Designing a minibinder against the flagellar export chaperone FliS

The target is FliS from Brevibacillus: MSNLLQQNAYLRNSIDTAQPAQLLIMLYDGAIKFAKLTIEAIKENKIVEAHNYNLRVQNIIEELMSTLNHDYEISKQLHSLYEFYLHLLITANMTKDIAPIQEFLAQFTELRNSWLQASKVARSNG

The starting design is a 71-residue minibinder: MSRRGRRRRRRRRYREIARLTFELIKIQIKIAIVQFLIKQNGGKPTEENIKELKSLLERESKTSEKIQKLQ

In silico complex, binder last:
Amino acid sequence: MSNLLQQNAYLRNSIDTAQPAQLLIMLYDGAIKFAKLTIEAIKENKIVEAHNYNLRVQNIIEELMSTLNHDYEISKQLHSLYEFYLHLLITANMTKDIAPIQEFLAQFTELRNSWLQASKVARSNG
Amino acid sequence: MSRRGRRRRRRRRYREIARLTFELIKIQIKIAIVQFLIKQNGGKPTEENIKELKSLLERESKTSEKIQKLQ
Repeated sequence: MSNLLQQNAYLRNSIDTAQPAQLLIMLYDGAIKFAKLTIEAIKENKIVEAHNYNLRVQNIIEELMSTLNHDYEISKQLHSLYEFYLHLLITANMTKDIAPIQEFLAQFTELRNSWLQASKVARSNG
Repeated sequence: MSRRGRRRRRRRRYREIARLTFELIKIQIKIAIVQFLIKQNGGKPTEENIKELKSLLERESKTSEKIQKLQ
């Protein structure tokens, strides 16, 4: 097992700064923001807004998938998980059901916090 | 087993693999953090590092086996 900084699925030649991790966290936070807005729009029966916010989330997930560095084992698992998230978001968009979005939101927030913890450790120690 | 029953079982398996993959990724991130801390300490793990790493590796192995059996 390589250490997290050298095995970061989104970084190949890291300068070992917080900036690449900050961009990842910003993408995660954007997806979380639009997922919350999607839920809000569904509850208010604003179907066009819900559709558009949901597509914003899907686009961010697709960007995260496209930028994975597949030299790392964790990237295969991340890709598979991101595919599942797209499935949840597409299902929610077809049915206007908030439950799949809530499932996505809970997991994505935990992942975001895991990446944030890793970036803080890397910044503090090196 | 009916066509509807097979579709329901495949859907449950897909969702279970996804749930386990989510847990596995969280475990792997934690392992990487501990490994990084050990490396920064000159390759000398503390007692806390050893205890945490043993627990994480056991959880990783069990989760990986569950995923493999469902695939």

Nothing here comes from an experiment; all structures and effects on binding are a model's predictions.

1. The first variant puts phenylalanine in place of Leu24 and arginine in place of Gln28, both in the binder's first helix. Leu24 rests against the target's Gln77, while Gln28 only grazes that residue and Ile74. Predicted binding is essentially unchanged, so the starting sequence remains the working design. Phe24 still meets Gln77 and Arg28 leans on Ile74, but the binder shifts, its Arg15 leaving target Phe84 and its Phe36 leaving target Leu5. Gains and losses may cancel.

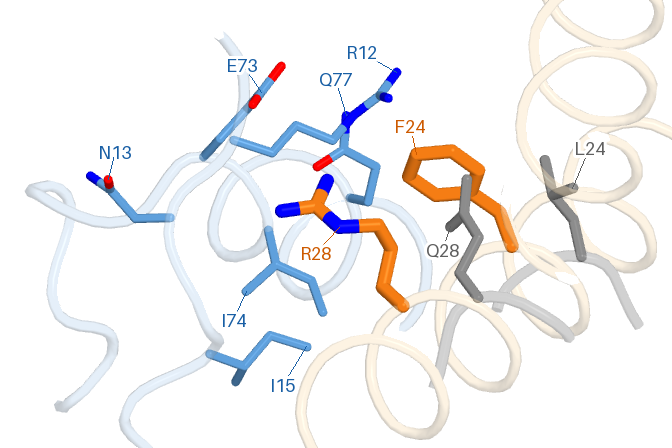
Arginine in place of Gln28 and phenylalanine in place of Leu24, near target Ile74 and Gln77, with old side chains gray, new ones orange and target residues blue. Dashes in these pictures mark polar contacts in a single prediction; the text goes by what most predictions agree on, which may be fewer bonds.

2. Next comes phenylalanine in place of Gln28 alone, where the glutamine brushes target Ile74 and Gln77. This variant ranks lower. The ring reaches target Leu4 and Ile74, and binder Ala32 gains target Leu11, while binder Phe36 loses Leu5. The added hydrophobic contacts would seem favorable, so they do not readily explain the result.

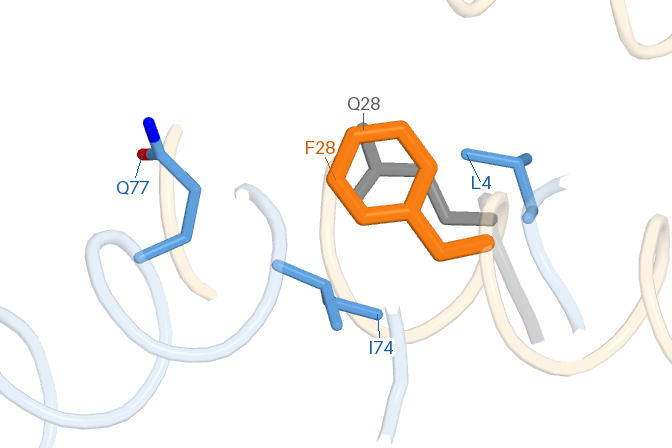
Phenylalanine in place of Gln28, with target Leu4, Ile74 and Gln77.

3. Tryptophan goes in place of Phe22, a first-helix residue nestled among the target's Leu81, Gln107, Glu110 and Leu111. Predicted binding is much weaker. The model can no longer place the binder reliably, which suggests that this site has room for a phenyl ring but not for the larger indole.

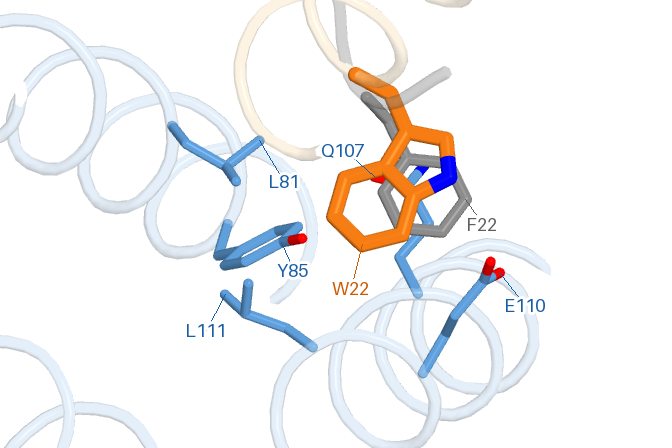
Tryptophan in place of Phe22, with target Leu81, Gln107, Glu110 and Leu111.

4. One helical turn along, we have tyrosine in place of Lys26, whose positive charge forms a salt bridge with target Glu110. The modelled interface deteriorates sharply, and no dependable binding arrangement emerges. Losing the charge pair is a likely cause, although the bulk of a rigid ring could also contribute.

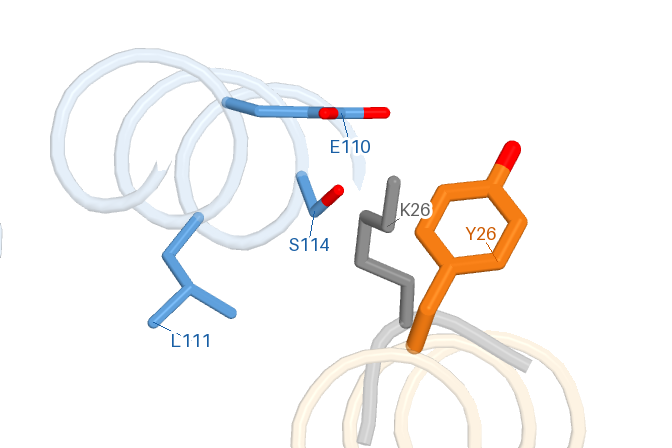
Tyrosine in place of Lys26, with target Glu110, Leu111 and Ser114.

5. Earlier in the same helix, tryptophan goes in place of Tyr14, which lies against the target's Phe84 and His87. Predicted binding is stronger, and this becomes the working design. Trp14 keeps both partners, and its broader ring system probably covers these aromatic side chains more fully. The gain comes even though binder Phe36 loses touch with target Leu5.

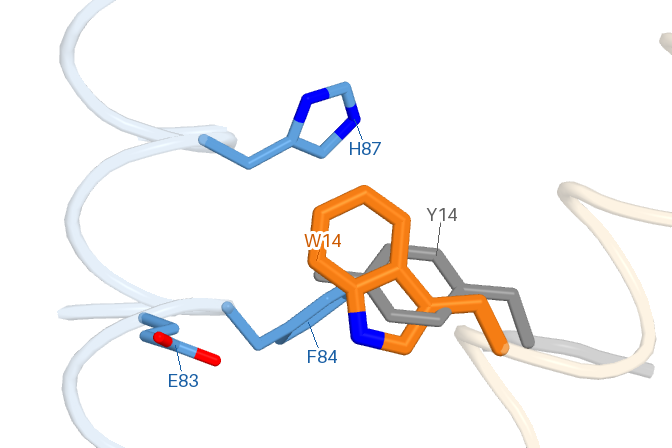
Tryptophan in place of Tyr14, with target Glu83, Phe84 and His87.

6. Now take arginine in place of Trp14, exchanging the ring beside target Phe84 and His87 for a long, positively charged side chain. The variant ranks far lower, and the binder's position becomes uncertain. Arginine can stack on aromatic rings, but here it apparently cannot stand in for the broad, largely nonpolar face of tryptophan.

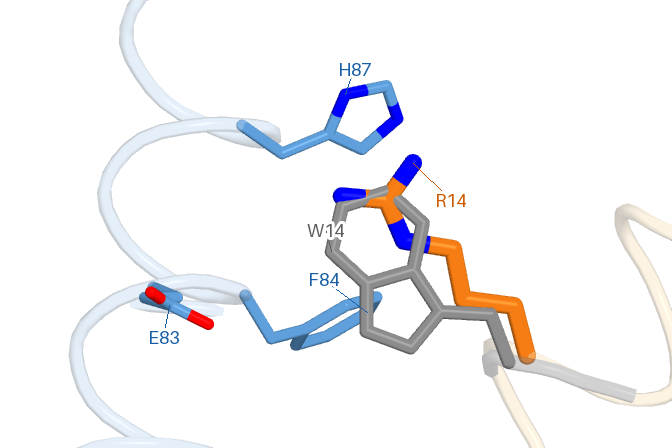
Arginine in place of Trp14, with target Glu83, Phe84 and His87.

7. Two first-helix substitutions come together: methionine in place of Ile25 and histidine in place of Gln35. Ile25 sits among target Ile74, Gln77, Leu78, Leu81 and Leu111, and Gln35 touches target Leu5. Predicted binding is greatly reduced. There is no trustworthy structure to inspect. A flexible methionine may suit the mostly hydrophobic site less well than isoleucine, but either substitution could be responsible.

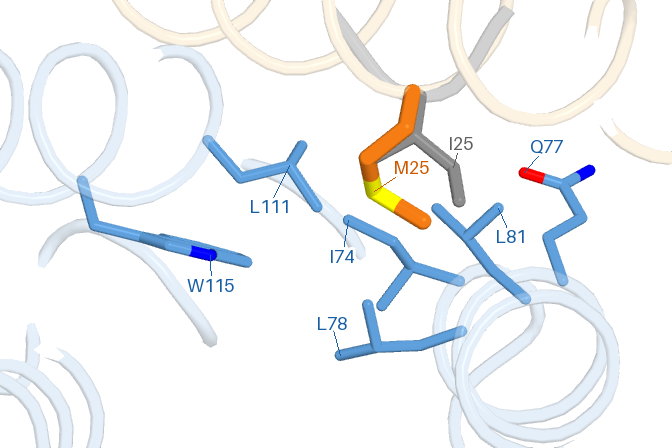
Methionine in place of Ile25, with target Ile74, Gln77, Leu78, Leu81 and Leu111.

8. Leucine in place of Ile25 changes only the residue in that same cluster of target side chains. The substitution is expected to hurt badly. Leu25 retains target Ile74, Gln77, Leu78 and Leu81 but no longer reaches Leu111. Since the two amino acids are isomers of similar hydrophobicity, the site seems sensitive to shape, and especially to where the side chain branches.

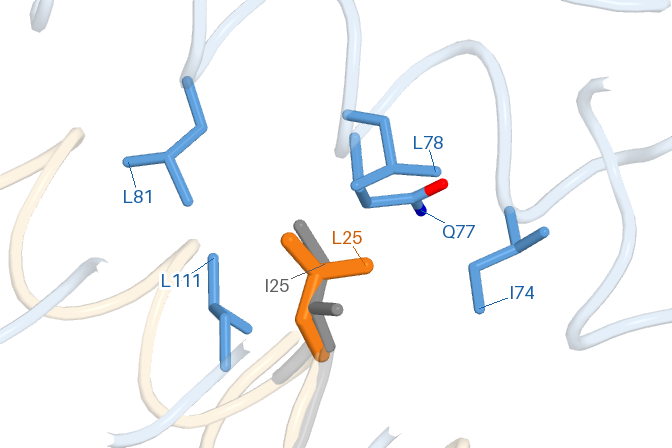
Leucine in place of Ile25, with target Ile74, Leu78, Leu81 and Leu111.

9. This variant combines phenylalanine in place of Trp14 with methionine in place of Gln35. The tryptophan contacts target Phe84 and His87, and the glutamine contacts target Leu5. The modelled interface deteriorates greatly. Phe14 finds no lasting partner, and neighboring Arg15 comes away from Phe84. Further along, Met35 meets target Met1 and Ser2, and binder Ile31 meets target Leu4. The losses around Phe84 plausibly outweigh these gains, though the two substitutions cannot be judged separately.

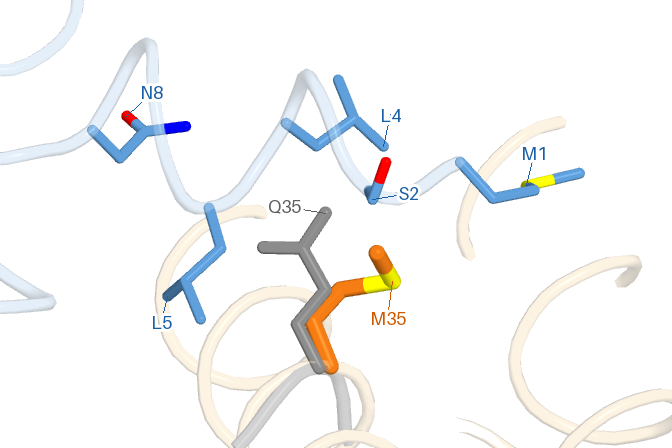
Methionine in place of Gln35, with target Met1, Ser2, Leu4 and Leu5.

10. Moving to the binder's second helix, we have phenylalanine in place of both Leu57 and Glu60, neither of which touches the target consistently. The modelled interface improves, and both substitutions join the working design. Phe57 settles against target Leu4 and Gln7, while Phe60 has no regular partner; binder Gln40 also gains a hydrogen bond to target Ser124. Engaging the target's N-terminal helix may be the benefit, but this pair alone cannot tell us which ring matters.

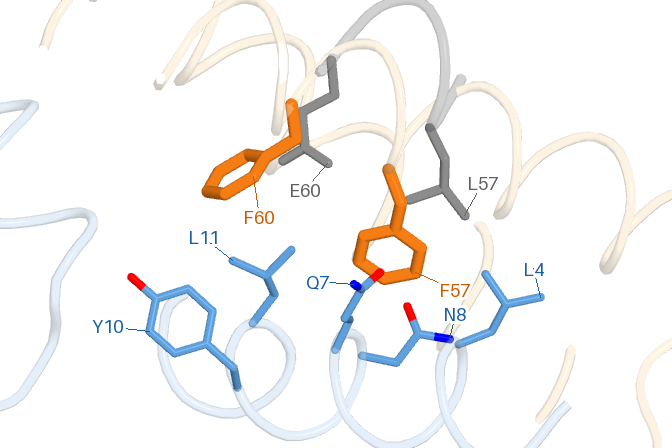
Phenylalanine in place of Leu57 and Glu60, with target Leu4, Gln7 and Tyr10.

11. Alanine goes in place of Pro45, which lies in the loop between the binder's helices and makes no persistent contact with FliS. Predicted binding is about the same, and the working design keeps its proline. Alanine does not engage the target either, so the interface seems not to depend on proline's rigidity here.

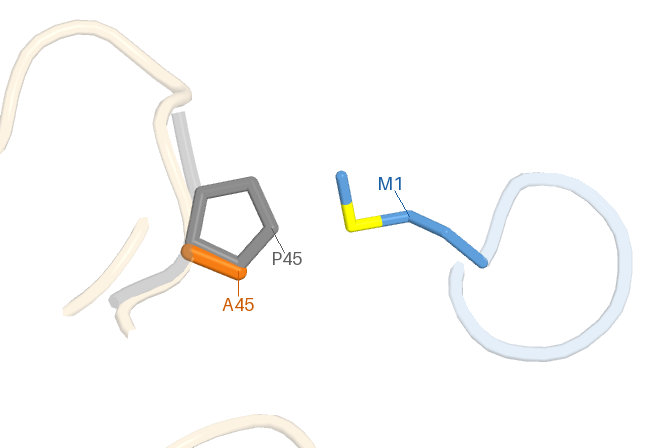
Alanine in place of Pro45, with target Met1.

12. Glutamate in place of Phe60 restores the starting residue at a position with no consistent target partner, leaving Phe57 as it is. Predicted binding is weaker, so Phe60 stays. Glu60 also fails to engage the target, and the hydrogen bond from binder Gln40 to target Ser124 disappears. Phe60 therefore contributes in its own right, perhaps by steadying the binder's helices, though direct contacts do not explain it.

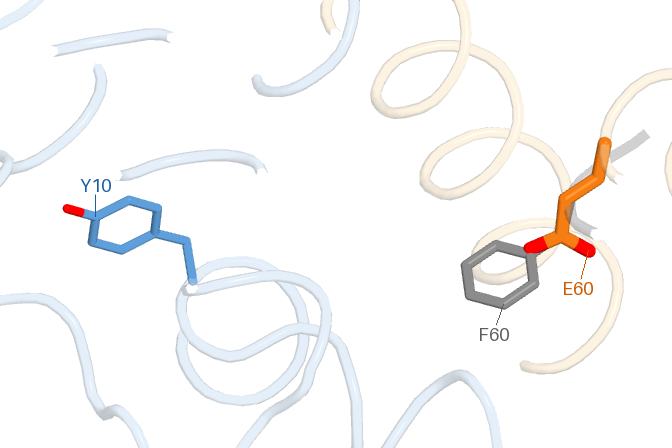
Glutamate in place of Phe60, with target Tyr10.

13. Back in the first helix, tyrosine goes in place of Ile29, which fits against target Ser114 and Trp115. This ranks far below the working design, and the model settles on no convincing complex. The long aromatic side chain and its hydroxyl probably cannot be accommodated where the compact isoleucine sits.

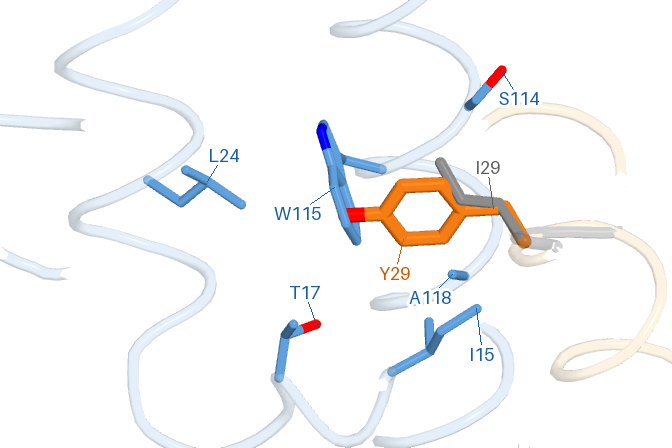
Tyrosine in place of Ile29, laid onto the earlier design's pose, with target Ser114, Trp115 and Ala118.

14. Consider glutamate in place of Leu37, a first-helix residue in hydrophobic contact with target Val121. Predicted binding is improved, and Glu37 is carried forward. The glutamate only skims Val121, so no new contact accounts for the gain. Possibly this position is exposed enough to favor a charged residue, particularly an acidic one on so positively charged a binder.

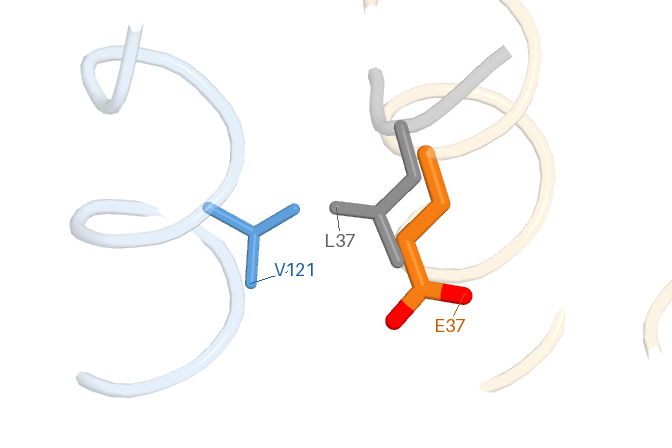
Glutamate in place of Leu37, with target Val121.

15. Asparagine in place of Trp14 brings an amide to the position facing target Phe84 and His87. Predicted binding is far weaker. Asn14 holds on to neither residue; elsewhere, binder Gln35 stops resting on target Arg12, and binder Gln40 gains a hydrogen bond to the backbone of target Val121. The short, polar side chain likely lacks the reach and surface that tryptophan supplies.

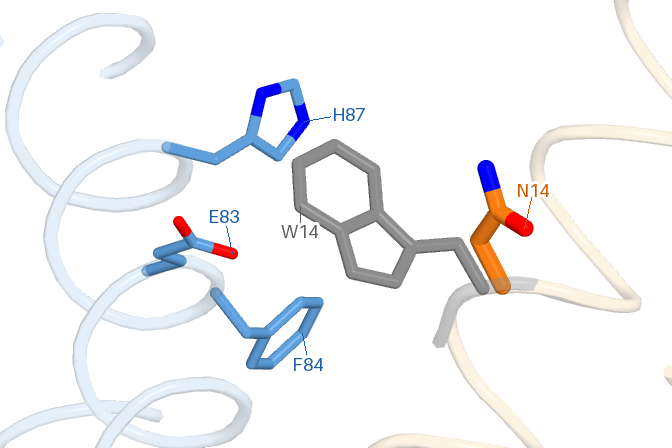
Asparagine in place of Trp14, with target Glu83, Phe84 and His87.

16. Here glutamate goes in place of Phe36, whose ring now touches target Arg12, Ile15, Val121 and Ala122. The variant ranks about level with the working design and is not adopted. Glu36 keeps Ile15 and Val121 but sits near the like charge of target Asp16, and binder Gln35 no longer lies against Arg12. These changes look unfavorable, so the contacts leave the tolerance unexplained.

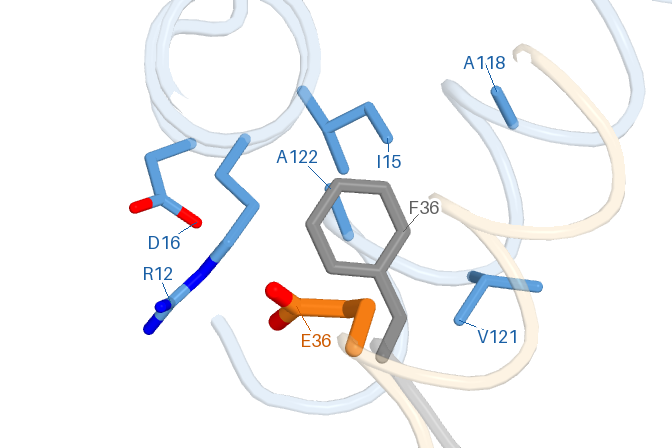
Glutamate in place of Phe36, with target Arg12, Ile15, Asp16 and Val121.

17. Glycine goes in place of Ala32, a first-helix residue that touches target Leu11 and shares a backbone hydrogen bond with target Asn8. The substitution is expected to hurt, and alanine stays. Gly32 makes only glancing contact with target Ile15, while binder Ile31 loses Asn8 and binder Phe60 loses a contact it has by now acquired with target Leu4. Removing the methyl group probably both loosens the fit and makes the helix more flexible.

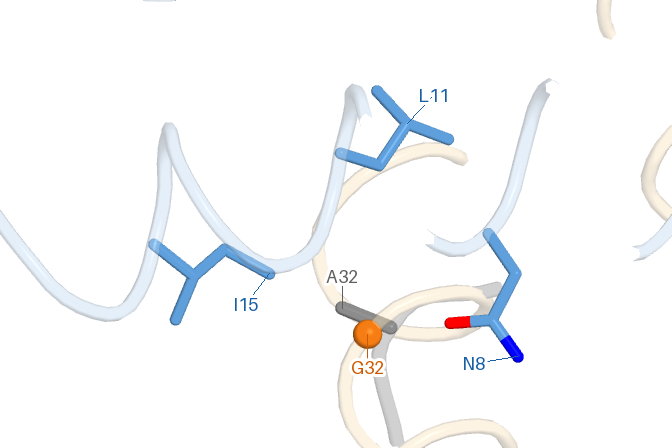
Glycine in place of Ala32, with target Asn8, Leu11 and Ile15.

The best design overall is variant 14, which carries Trp14, Glu37, Phe57 and Phe60. It ranks far higher than the starting design, and its interface is predicted with confidence.

Its sequence is: MSRRGRRRRRRRRWREIARLTFELIKIQIKIAIVQFEIKQNGGKPTEENIKELKSLFERFSKTSEKIQKLQ

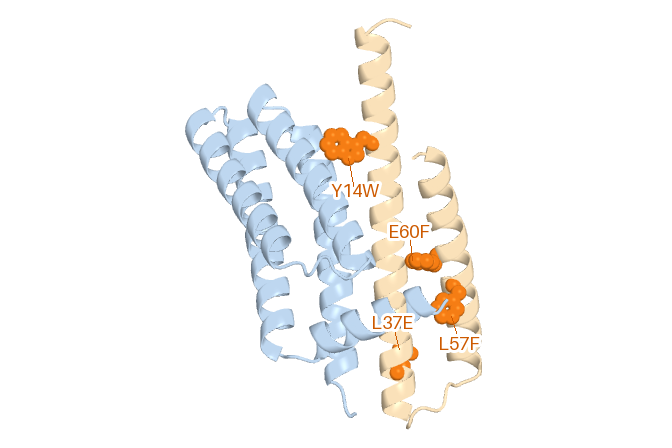
The whole final complex, with the target pale blue, the binder pale orange and the side chains that differ from the start as orange spheres.

So what does FliS want from a binder? The predictions favor a long helix with closely fitted side chains. At binder position 14 they prefer tryptophan, set against target Phe84 and His87. In the middle they favor Phe22 against target Leu81 and Leu111, Ile25 against target Gln77, Leu78 and Leu81, Ile29 against target Ser114 and Trp115, and Ala32 against target Leu11. Positive charges flank this surface: binder Lys26 pairs with target Glu110, and binder Arg15, which is never varied, with target Glu103. The binder's Gln28 and Gln35 add hydrogen bonds to target Gln77 and Arg12, respectively.

On the second helix, the predictions favor Phe57 together with Phe60, both of which end up against target Leu4. Binder position 37 does better with glutamate than leucine, while position 36 tolerates glutamate and position 45 alanine.

The predictions argue against larger aromatic residues at binder positions 22 and 29, phenylalanine at 28, tyrosine at 26, arginine or asparagine at 14, and glycine at 32. Even leucine at 25 is heavily penalized, which suggests that the center of this interface needs a matching shape as well as hydrophobicity.